The target is bacterial Immunity protein 7, taken here as the sequence: MKHSWRITKYWQRTPEGYLGSPTEEWTDFSDVGKRVSIEDYLVVEDAYLDAIRRFCIGIGVESLRIQSLERRDSRGYHEGQSLDLYGIERVVRDVLRNVIWCKLVSDSAEVHFGYDYYMYVVSSVDAEAALAEADPLLNIEPFLSPYLPEMDE

The starting binder is a nanobody (VHH) of 124 residues: QVQLQESGGGLVQAGGSLRLSCTTSGFTFPEFAVSWFRQAPGEEREFVGEIKMATGRTRYADSVKGRFTISRDNAKNTFYLQMNSLKTEDTAVYYCARGYRPFVTDDEEDYSPWGQGTQVTVSS

Computed backbone of the complex, before any changes:
């Protein structure tokens, strides 16, 4: 797949060039009710879900499969499970809330999740137009996903 | 290509302090964590704490909270484990390792690569 983007809520760069924030920024679902209110968290969560929805619709992806599933409780998900758009949004929400971790994959598109609300979308076709309409709260940049198989040599 | 090397281990009296270093090289992407583990003779490897590269946020095992602090020096590509109020139970080989999955557990399979280890011995 030839197109890859990184999606984050971060707009500041460290001297090393990473996107991040000083120690006061919330970076994990366990921060809800502490460093961030549930209301403010939900605004950001909705932005991430909107970006995924726009990505999938914009490039014509109607389903993705769960790959490399890890979970902390039972939610009925299983490895290789095929998800429609509603299922994709439910899984993404559960990943953002630290309920499970996985990749979402197909022959033409993938969604990957990193630490600290770093999310990546990968596609065979250009998704720039679809992603350009995502919530401006999100910083979306061309960036090669570190979760692609060819990163191991 | 990604490599980690620990240093700074040694012998210290109980109640004392020691700072370990983890020097890193070959990292090609910004999203990872550096974690400290330890292993006492005859025991399994035990999680100590981690620092996330992008944000600098840390977390610790309950057994070391309030006594150990992880930090980084971005200019030197080095991560530190500051160990204070050391106990004889802290005696172990200490390892640093790269975590690359956000759903990090105590499972060694979630970390690659590992440093070679540095011995810390706390005497009474």
């Amino acid at each position: 797949m030839k197109h890859s983007w990184r999606i984050t809520k971060y707009w500041q760069r460290t001297p090393e060039g990473y996107l991040g924030s000083p120690t006061e920024e919330w970076t994990d679902f366990s921060d809800v009710g502490k460093r961030v209110s549930i209301e403010d968290y939900l605004v950001v969560e909705d932005a991430y879900l909107d970006a995924i929805r726009r990505f999938c619709i914009g490039i014509g992806v109607e389903s993705l499969r769960i790959q490399s599933l890890e979970r902390r409780d039972s939610r009925g998900y299983h490895e290789g499970q095929s998800l429609d758009l509603y299922g994709i949004e439910r899984v993404v929400r559960d990943v953002l809330r630290n309920v499970i971790w996985c990749k979402l994959v197909s022959d033409s598109a993938e969604v990957h999740f990193g630490y600290d609300y770093y999310m990546y979308v990968v596609s065979s076709v250009d998704a720039e137009a679809a992603l350009a309409e995502a919530d401006p709260l999100l910083n979306i940049e061309p960036f090669l996903s570190p979760y692609l198989p060819e990163m191991d040599e | 290509q990604v490599q980690l090397q620990e240093s700074g281990g040694g012998l210290v009296q109980a109640g004392g302090s020691l700072r370990l270093s983890c020097t890193t090289s070959g990292f090609t992407f910004p999203e990872f964590a550096v974690s400290w583990f330890r292993q006492a003779p005859g025991e399994e490897r035990e999680f100590v704490g981690e620092i996330k590269m992008a944000t600098g946020r840390t977390r610790y095992a309950d057994s070391v909270k309030g006594r150990f602090t992880i930090s980084r020096d971005n200019a030197k590509n080095t991560f530190y484990l500051q160990m204070n109020s050391l106990k004889t139970e802290d005696t172990a080989v200490y390892y640093c390792a790269r975590g690359y999955r956000p759903f990090v557990t105590d499972d060694e399979e979630d970390y690659s690569p590992w440093g070679q280890g540095t011995q810390v011995t706390v005497s009474s």

Residues are numbered sequentially along each chain, without an antibody numbering scheme. The site combines the target's aromatic residues, including Tyr18, Trp101, Tyr115, Tyr118 and Phe143, with its acidic Asp31, Glu70 and Asp116. Of the nanobody's three binding loops, CDR1 lies against target Tyr18, Tyr118, Phe143 and Pro146, CDR2 faces Asp31, Tyr115 and Asp116, and CDR3 covers Glu70, Trp101 and Tyr115. All structures and effects on binding described here are computed, and none has been measured. Each mutant is compared with the parent sequence, meaning the best design at that point.

The first mutant has arginine in place of Lys52 in CDR2, and predicted binding is greatly improved. The lysine rests against target Tyr115 and Asp116 and forms a salt bridge with the latter. Arginine keeps these contacts and adds a salt bridge to target Asp28, while binder Asn74 gains contact with target Tyr18. The broad guanidinium group probably suits this acidic patch better than a single amine does. The substitution is carried forward.

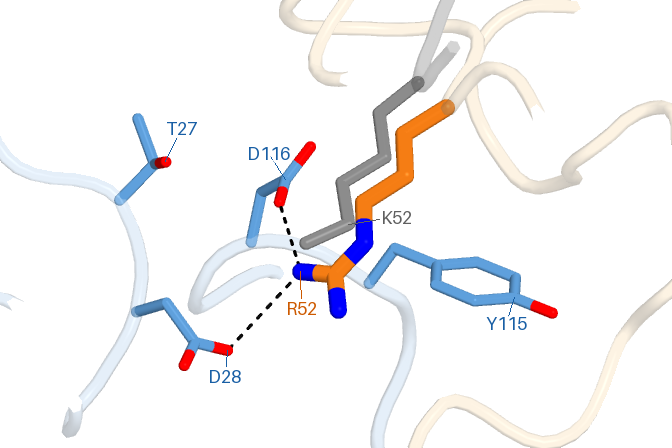
Arginine (orange) in place of binder Lys52 (gray), with target Thr27, Asp28, Tyr115 and Asp116 in blue. Only one of the repeated predictions is pictured each time, with dashes for its possible hydrogen bonds; the discussion ignores those that don't recur across predictions.

Methionine in place of Pro102 in CDR3 is predicted to impair binding severely. The proline sits against target Trp101, Gly114 and Tyr115. The mutant cannot be placed reliably on the target, so its contacts are unknown, but a long, flexible side chain may reproduce neither the shape of the ring nor its restraint on the backbone.

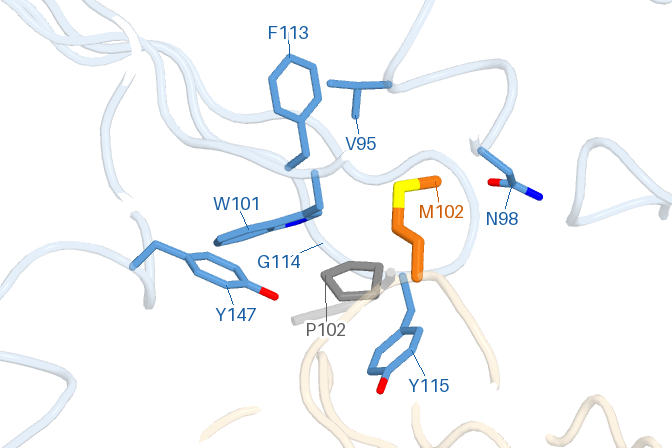
Methionine in place of binder Pro102, shown with target Trp101, Gly114, Tyr115 and Tyr147.

Histidine in place of Arg57 in CDR2 is expected to reduce affinity. Both residues form a hydrogen bond with target Thr27, but only arginine makes the salt bridge to target Asp31. Histidine is shorter and mostly uncharged at neutral pH, which suggests that the hydrogen bond alone cannot stand in for the ion pair.

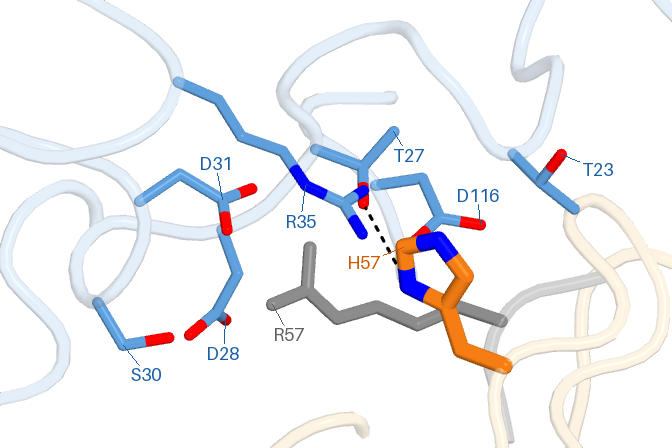
Histidine in place of binder Arg57, near target Thr27, Asp28, Asp31 and Arg35.

With isoleucine in place of Phe32 in CDR1, predicted binding is essentially unchanged. The phenyl ring lies on target Pro146, whereas isoleucine only grazes target Tyr115. Contacts shift elsewhere too: binder Met53 gains target Tyr18, and binder Phe103 loses target Arg72 and Asn98. The gains and losses may offset one another, and the parent sequence keeps Phe32.

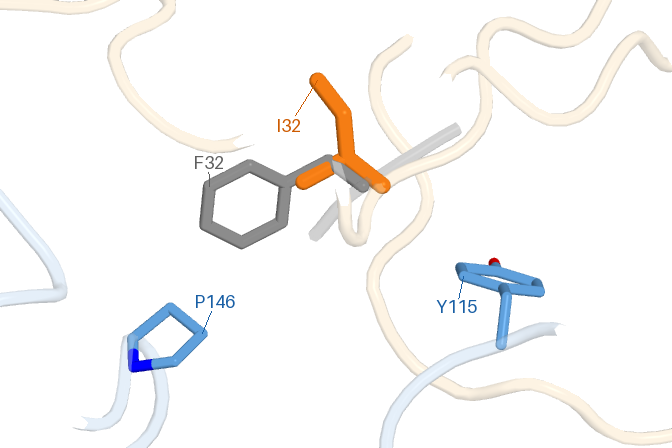
Isoleucine in place of binder Phe32, with target Tyr115 and Pro146.

Alanine in place of Pro102 is predicted to destabilize the complex markedly. It still meets target Trp101 but no longer reaches Gly114 or Tyr115, and the neighbouring binder Phe103 loses target Val99. Since a small side chain fares badly here as well as a longer one, the position seems to depend on the particular shape or rigidity of proline.

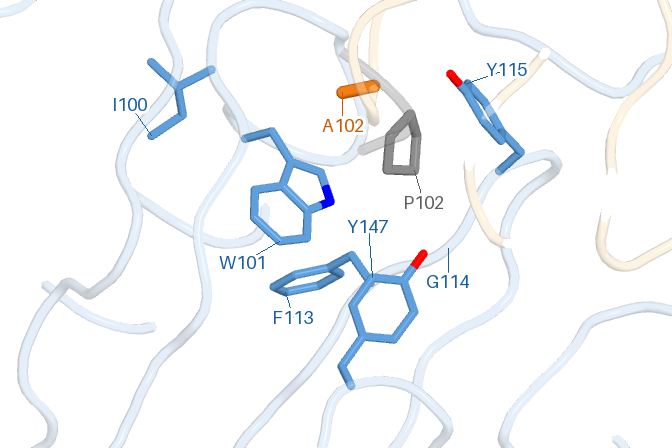
Alanine in place of binder Pro102, beside target Trp101, Phe113, Gly114 and Tyr115.

Glycine in place of Asp110 in CDR3 leaves predicted binding about the same. The aspartate lies near target Glu70, which is also negative, while glycine makes no persistent contact with the target. Removing the apparent repulsion brings no net benefit, perhaps because it is weak to begin with, and the substitution is not retained.

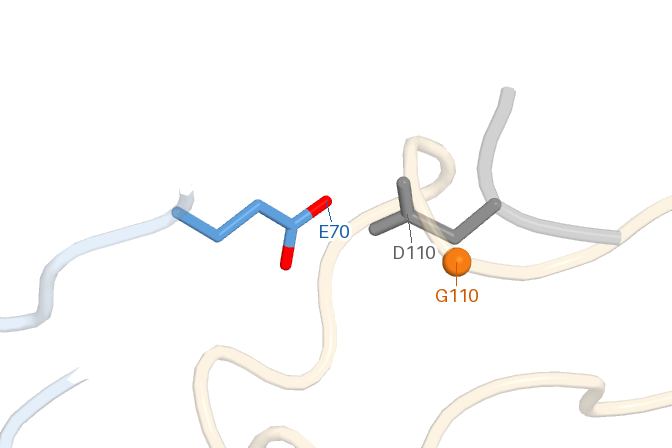
Glycine in place of binder Asp110, with target Glu70.

A mutant with asparagine in place of Phe29 in CDR1 is expected to have reduced affinity. In the current parent sequence the phenylalanine only brushes target Phe143, and asparagine settles against target Pro146, so the direct contacts do not explain the result. The ring may help to support the loop, and packing is lost elsewhere, between binder Asn74 and target Tyr18 and between binder Tyr100 and target Tyr147.

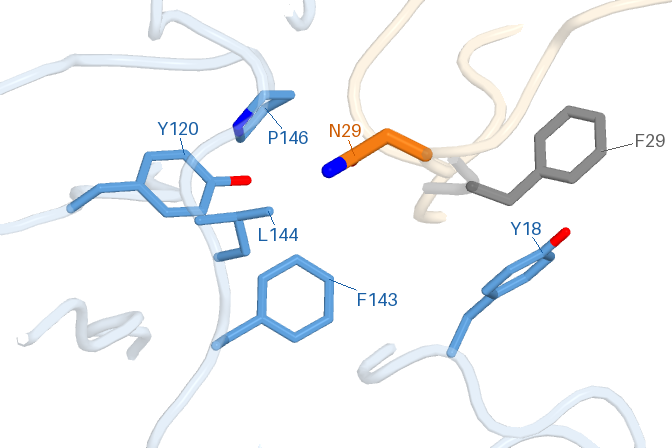
Asparagine in place of binder Phe29, shown with target Tyr18, Phe143 and Pro146.

Arginine in place of Pro30, also in CDR1, is predicted to improve binding. Each residue leans on target Tyr18, and the only other change is that binder Glu31 loses packing against target Tyr120, so the contacts offer no clear cause. A cation–π interaction with the Tyr18 ring or a less restricted backbone could contribute. Arg30 joins Arg52 in the parent sequence.

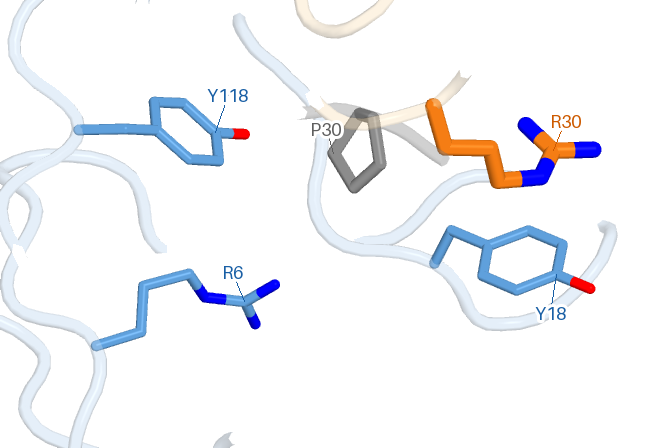
Arginine in place of binder Pro30, near target Arg6, Tyr18 and Tyr118.

Predicted binding is reduced by asparagine in place of Gly99 in CDR3. The backbone hydrogen bond to target Tyr115 survives, and the new side chain adds another to the same residue. However, the adjacent binder Tyr100 loses its backbone hydrogen bond to target Tyr147. Glycine may permit a loop geometry that is worth more than the added bond.

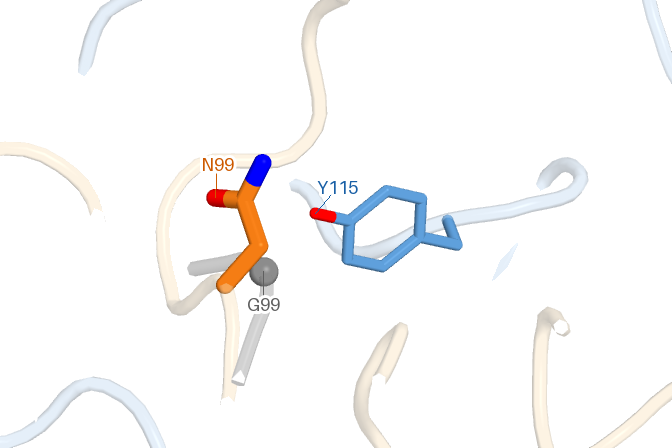
Asparagine in place of binder Gly99, beside target Tyr115.

Leucine in place of Thr55 in CDR2 is predicted to impair binding. Threonine touches target Thr27 and Asp116 and forms a hydrogen bond with the aspartate. Leucine touches target Tyr10 and Asp116 but has no hydroxyl to make that bond, and binder Arg52 loses its packing against Asp116. A larger, nonpolar side chain is probably a poor neighbour for this carboxylate.

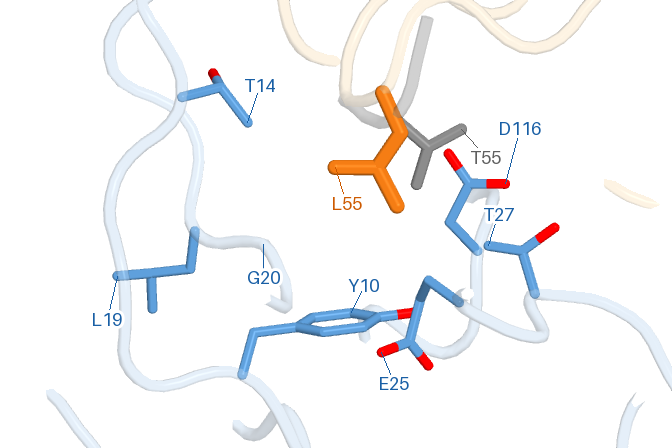
Leucine in place of binder Thr55, with target Tyr10, Thr27 and Asp116.

Lysine in place of Arg101 in CDR3 has no appreciable effect on predicted binding. It reproduces the arginine's salt bridge to target Glu70, its packing against Glu70 and Trp101, and its backbone hydrogen bond to Tyr115. Either long, positive side chain appears adequate here, in contrast to the preference for arginine at position 52. The parent sequence retains Arg101.

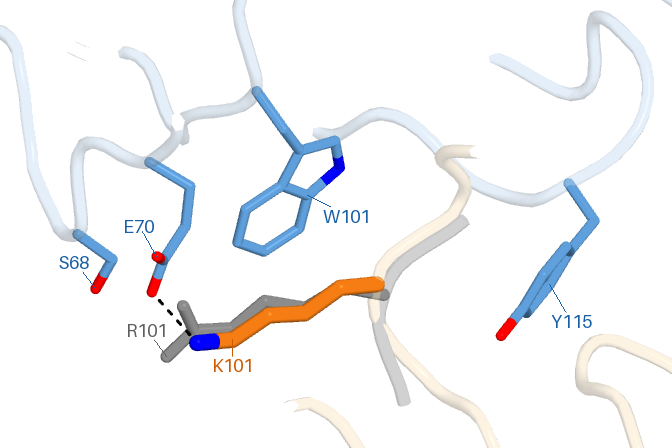
Lysine in place of binder Arg101, near target Glu70, Trp101 and Tyr115.

Tryptophan in place of Pro102 is expected to reduce affinity sharply. It gives up the proline's contacts with target Gly114 and Tyr115 and spreads over Glu70, Arg72, Asn98, Ile100 and Trp101, forming a hydrogen bond with Glu70. The nanobody shifts on the target, separating binder Arg30, Glu31 and Phe32 from target Tyr18, Phe143 and Pro146, respectively. The bulky indole seems to gain its local contacts at the expense of the wider fit.

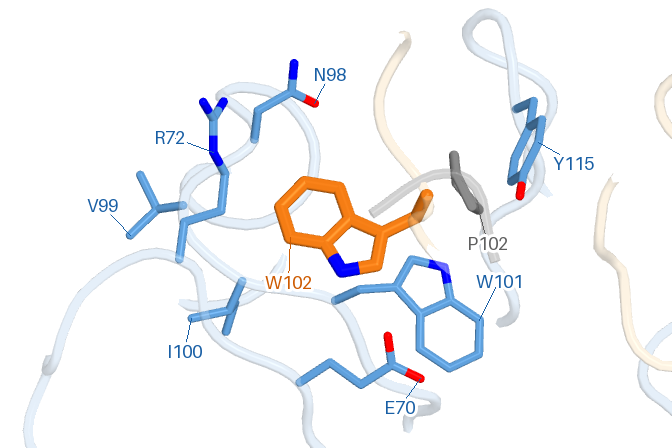
Tryptophan in place of binder Pro102, shown with target Glu70, Arg72, Asn98, Ile100 and Trp101.

With lysine in place of Asp110, predicted binding is effectively unchanged. Reversing the charge removes the like-charge pairing with target Glu70, but the lysine finds no lasting partner on the target. Together with the glycine mutant, this suggests that charge at position 110 matters little, and Asp110 stays.

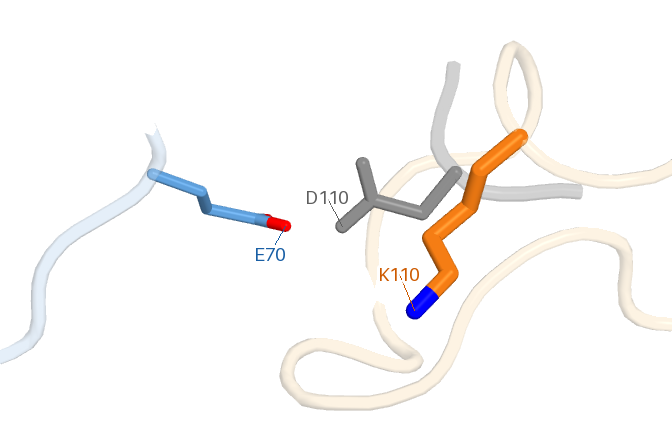
Lysine in place of binder Asp110, with target Glu70.

Arginine in place of Tyr100 in CDR3 is predicted to stabilize the complex. The tyrosine forms a hydrogen bond with target Lys103 and engages target Tyr147 through packing and a backbone hydrogen bond, whereas arginine only skims Tyr115 and Tyr147. Salt bridges from binder Arg52 to target Asp28 and from binder Arg98 to target Asp152 also disappear. These losses cannot account for the gain, although extra positive charge may suit a generally acidic target. Arg100 is carried forward.

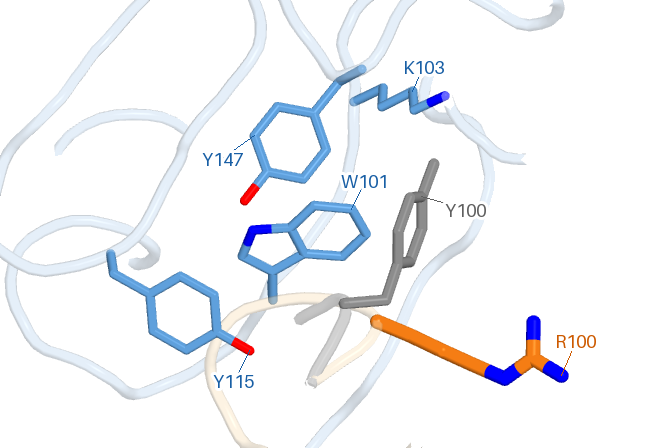
Arginine in place of binder Tyr100, near target Trp101, Lys103, Tyr115 and Tyr147.

Leucine in place of Phe103 in CDR3 is expected to enhance affinity. The phenylalanine spans target Glu70, Arg72 and the stretch from Asn98 to Trp101, of which leucine keeps only Glu70. Again the contacts leave the result unexplained, though the smaller side chain may be easier to accommodate beside binder Pro102. Leu103 enters the parent sequence.

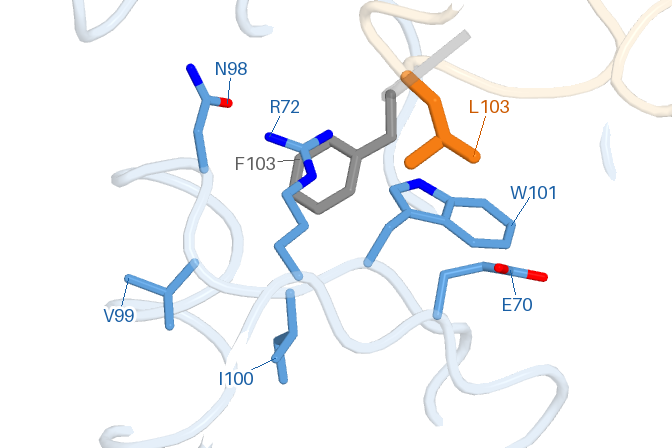
Leucine in place of binder Phe103, with target Glu70, Arg72 and Asn98 to Trp101.

Predicted binding is greatly reduced with tyrosine in place of Arg52. The ring still lies against target Tyr115 and Asp116 but cannot form the salt bridge. Binder Arg57 switches from target Asp31 to Asp116, and binder Thr55 and Leu103 lose target Thr27 and Glu70, respectively. Position 52 therefore appears to need a positive charge as well as packing, with arginine supplying it better than lysine.

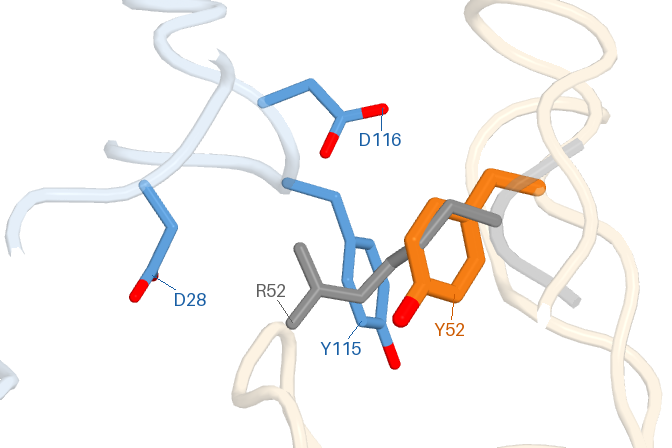
Tyrosine in place of binder Arg52, beside target Asp28, Tyr115 and Asp116.

Tyrosine in place of Arg57 is predicted to destabilize the complex. Both the hydrogen bond to target Thr27 and the salt bridge to target Asp31 are lost, and the tyrosine makes no consistent contact in return. The histidine mutant also lacks this salt bridge, which points to the ion pair as the likely reason that arginine is preferred.

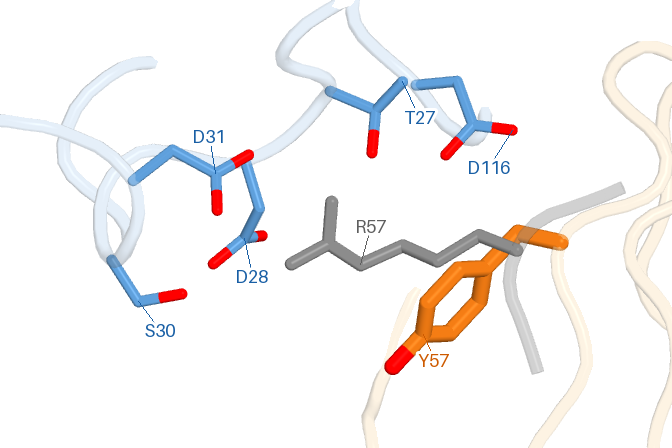
Tyrosine in place of binder Arg57, shown with target Thr27, Asp28, Asp31 and Asp116.

Methionine in place of Glu31 in CDR1 is predicted to impair binding substantially. In the parent sequence the glutamate forms a salt bridge with target Arg6 and a hydrogen bond with Tyr120 while resting against Tyr118 and Phe143. Methionine keeps that packing and adds target Tyr18, but both polar interactions vanish and the nanobody moves on the site. The carboxylate probably helps to fix the binder's orientation in a way that nonpolar contact cannot.

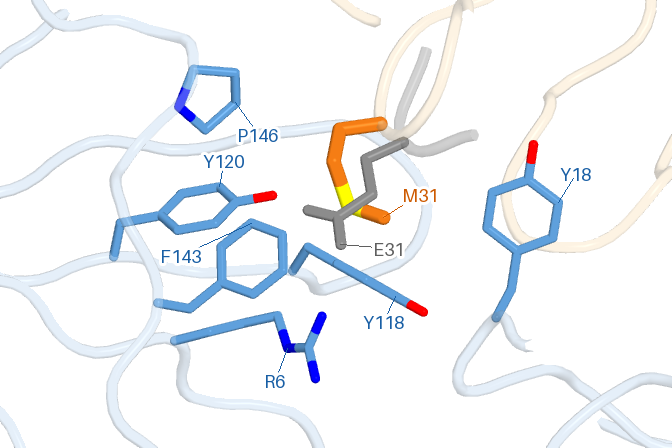
Methionine in place of binder Glu31, near target Arg6, Tyr18, Tyr118, Tyr120 and Phe143.

The best design overall has arginine in place of each of Pro30, Lys52 and Tyr100, and leucine in place of Phe103. Its predicted binding is greatly improved over that of the starting nanobody, and its interface is modelled with confidence. Its sequence is: QVQLQESGGGLVQAGGSLRLSCTTSGFTFREFAVSWFRQAPGEEREFVGEIRMATGRTRYADSVKGRFTISRDNAKNTFYLQMNSLKTEDTAVYYCARGRRPLVTDDEEDYSPWGQGTQVTVSS

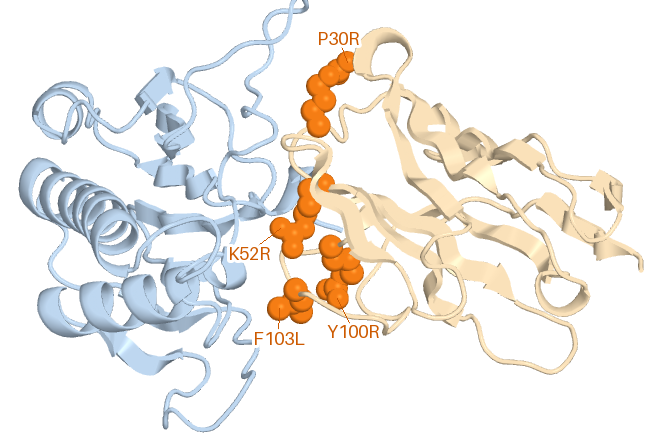
The final complex, with the target in pale blue, the binder in pale orange and the side chains that differ from the start as orange spheres.

Taken together, the predictions favor a binder that pairs with the target's charged residues while fitting closely around its Trp101 and Tyr115. In CDR2 this means Arg52 against target Asp116, Arg57 reaching target Asp31, and a small hydrogen-bonding residue, Thr55, beside Asp116. In CDR1 it means an acidic Glu31 for target Arg6 and Tyr120, arginine at position 30 against target Tyr18, and phenylalanine at position 29 despite its sparse contact. In CDR3 the predictions favor glycine at 99, arginine at 100, arginine or lysine at 101 to meet target Glu70, leucine at 103 and, most firmly, proline at 102. Binder positions 32 and 110 tolerate the substitutions tried.

The changes to avoid, on these predictions, are replacing binder Pro102, removing the charge at positions 31, 52 or 57, and putting a bulkier residue at 55 or 99. More extensive contact is not in itself an advantage on this target, since tryptophan at 102 touches more of it with much poorer predicted binding, while leucine at 103 touches less and is favored.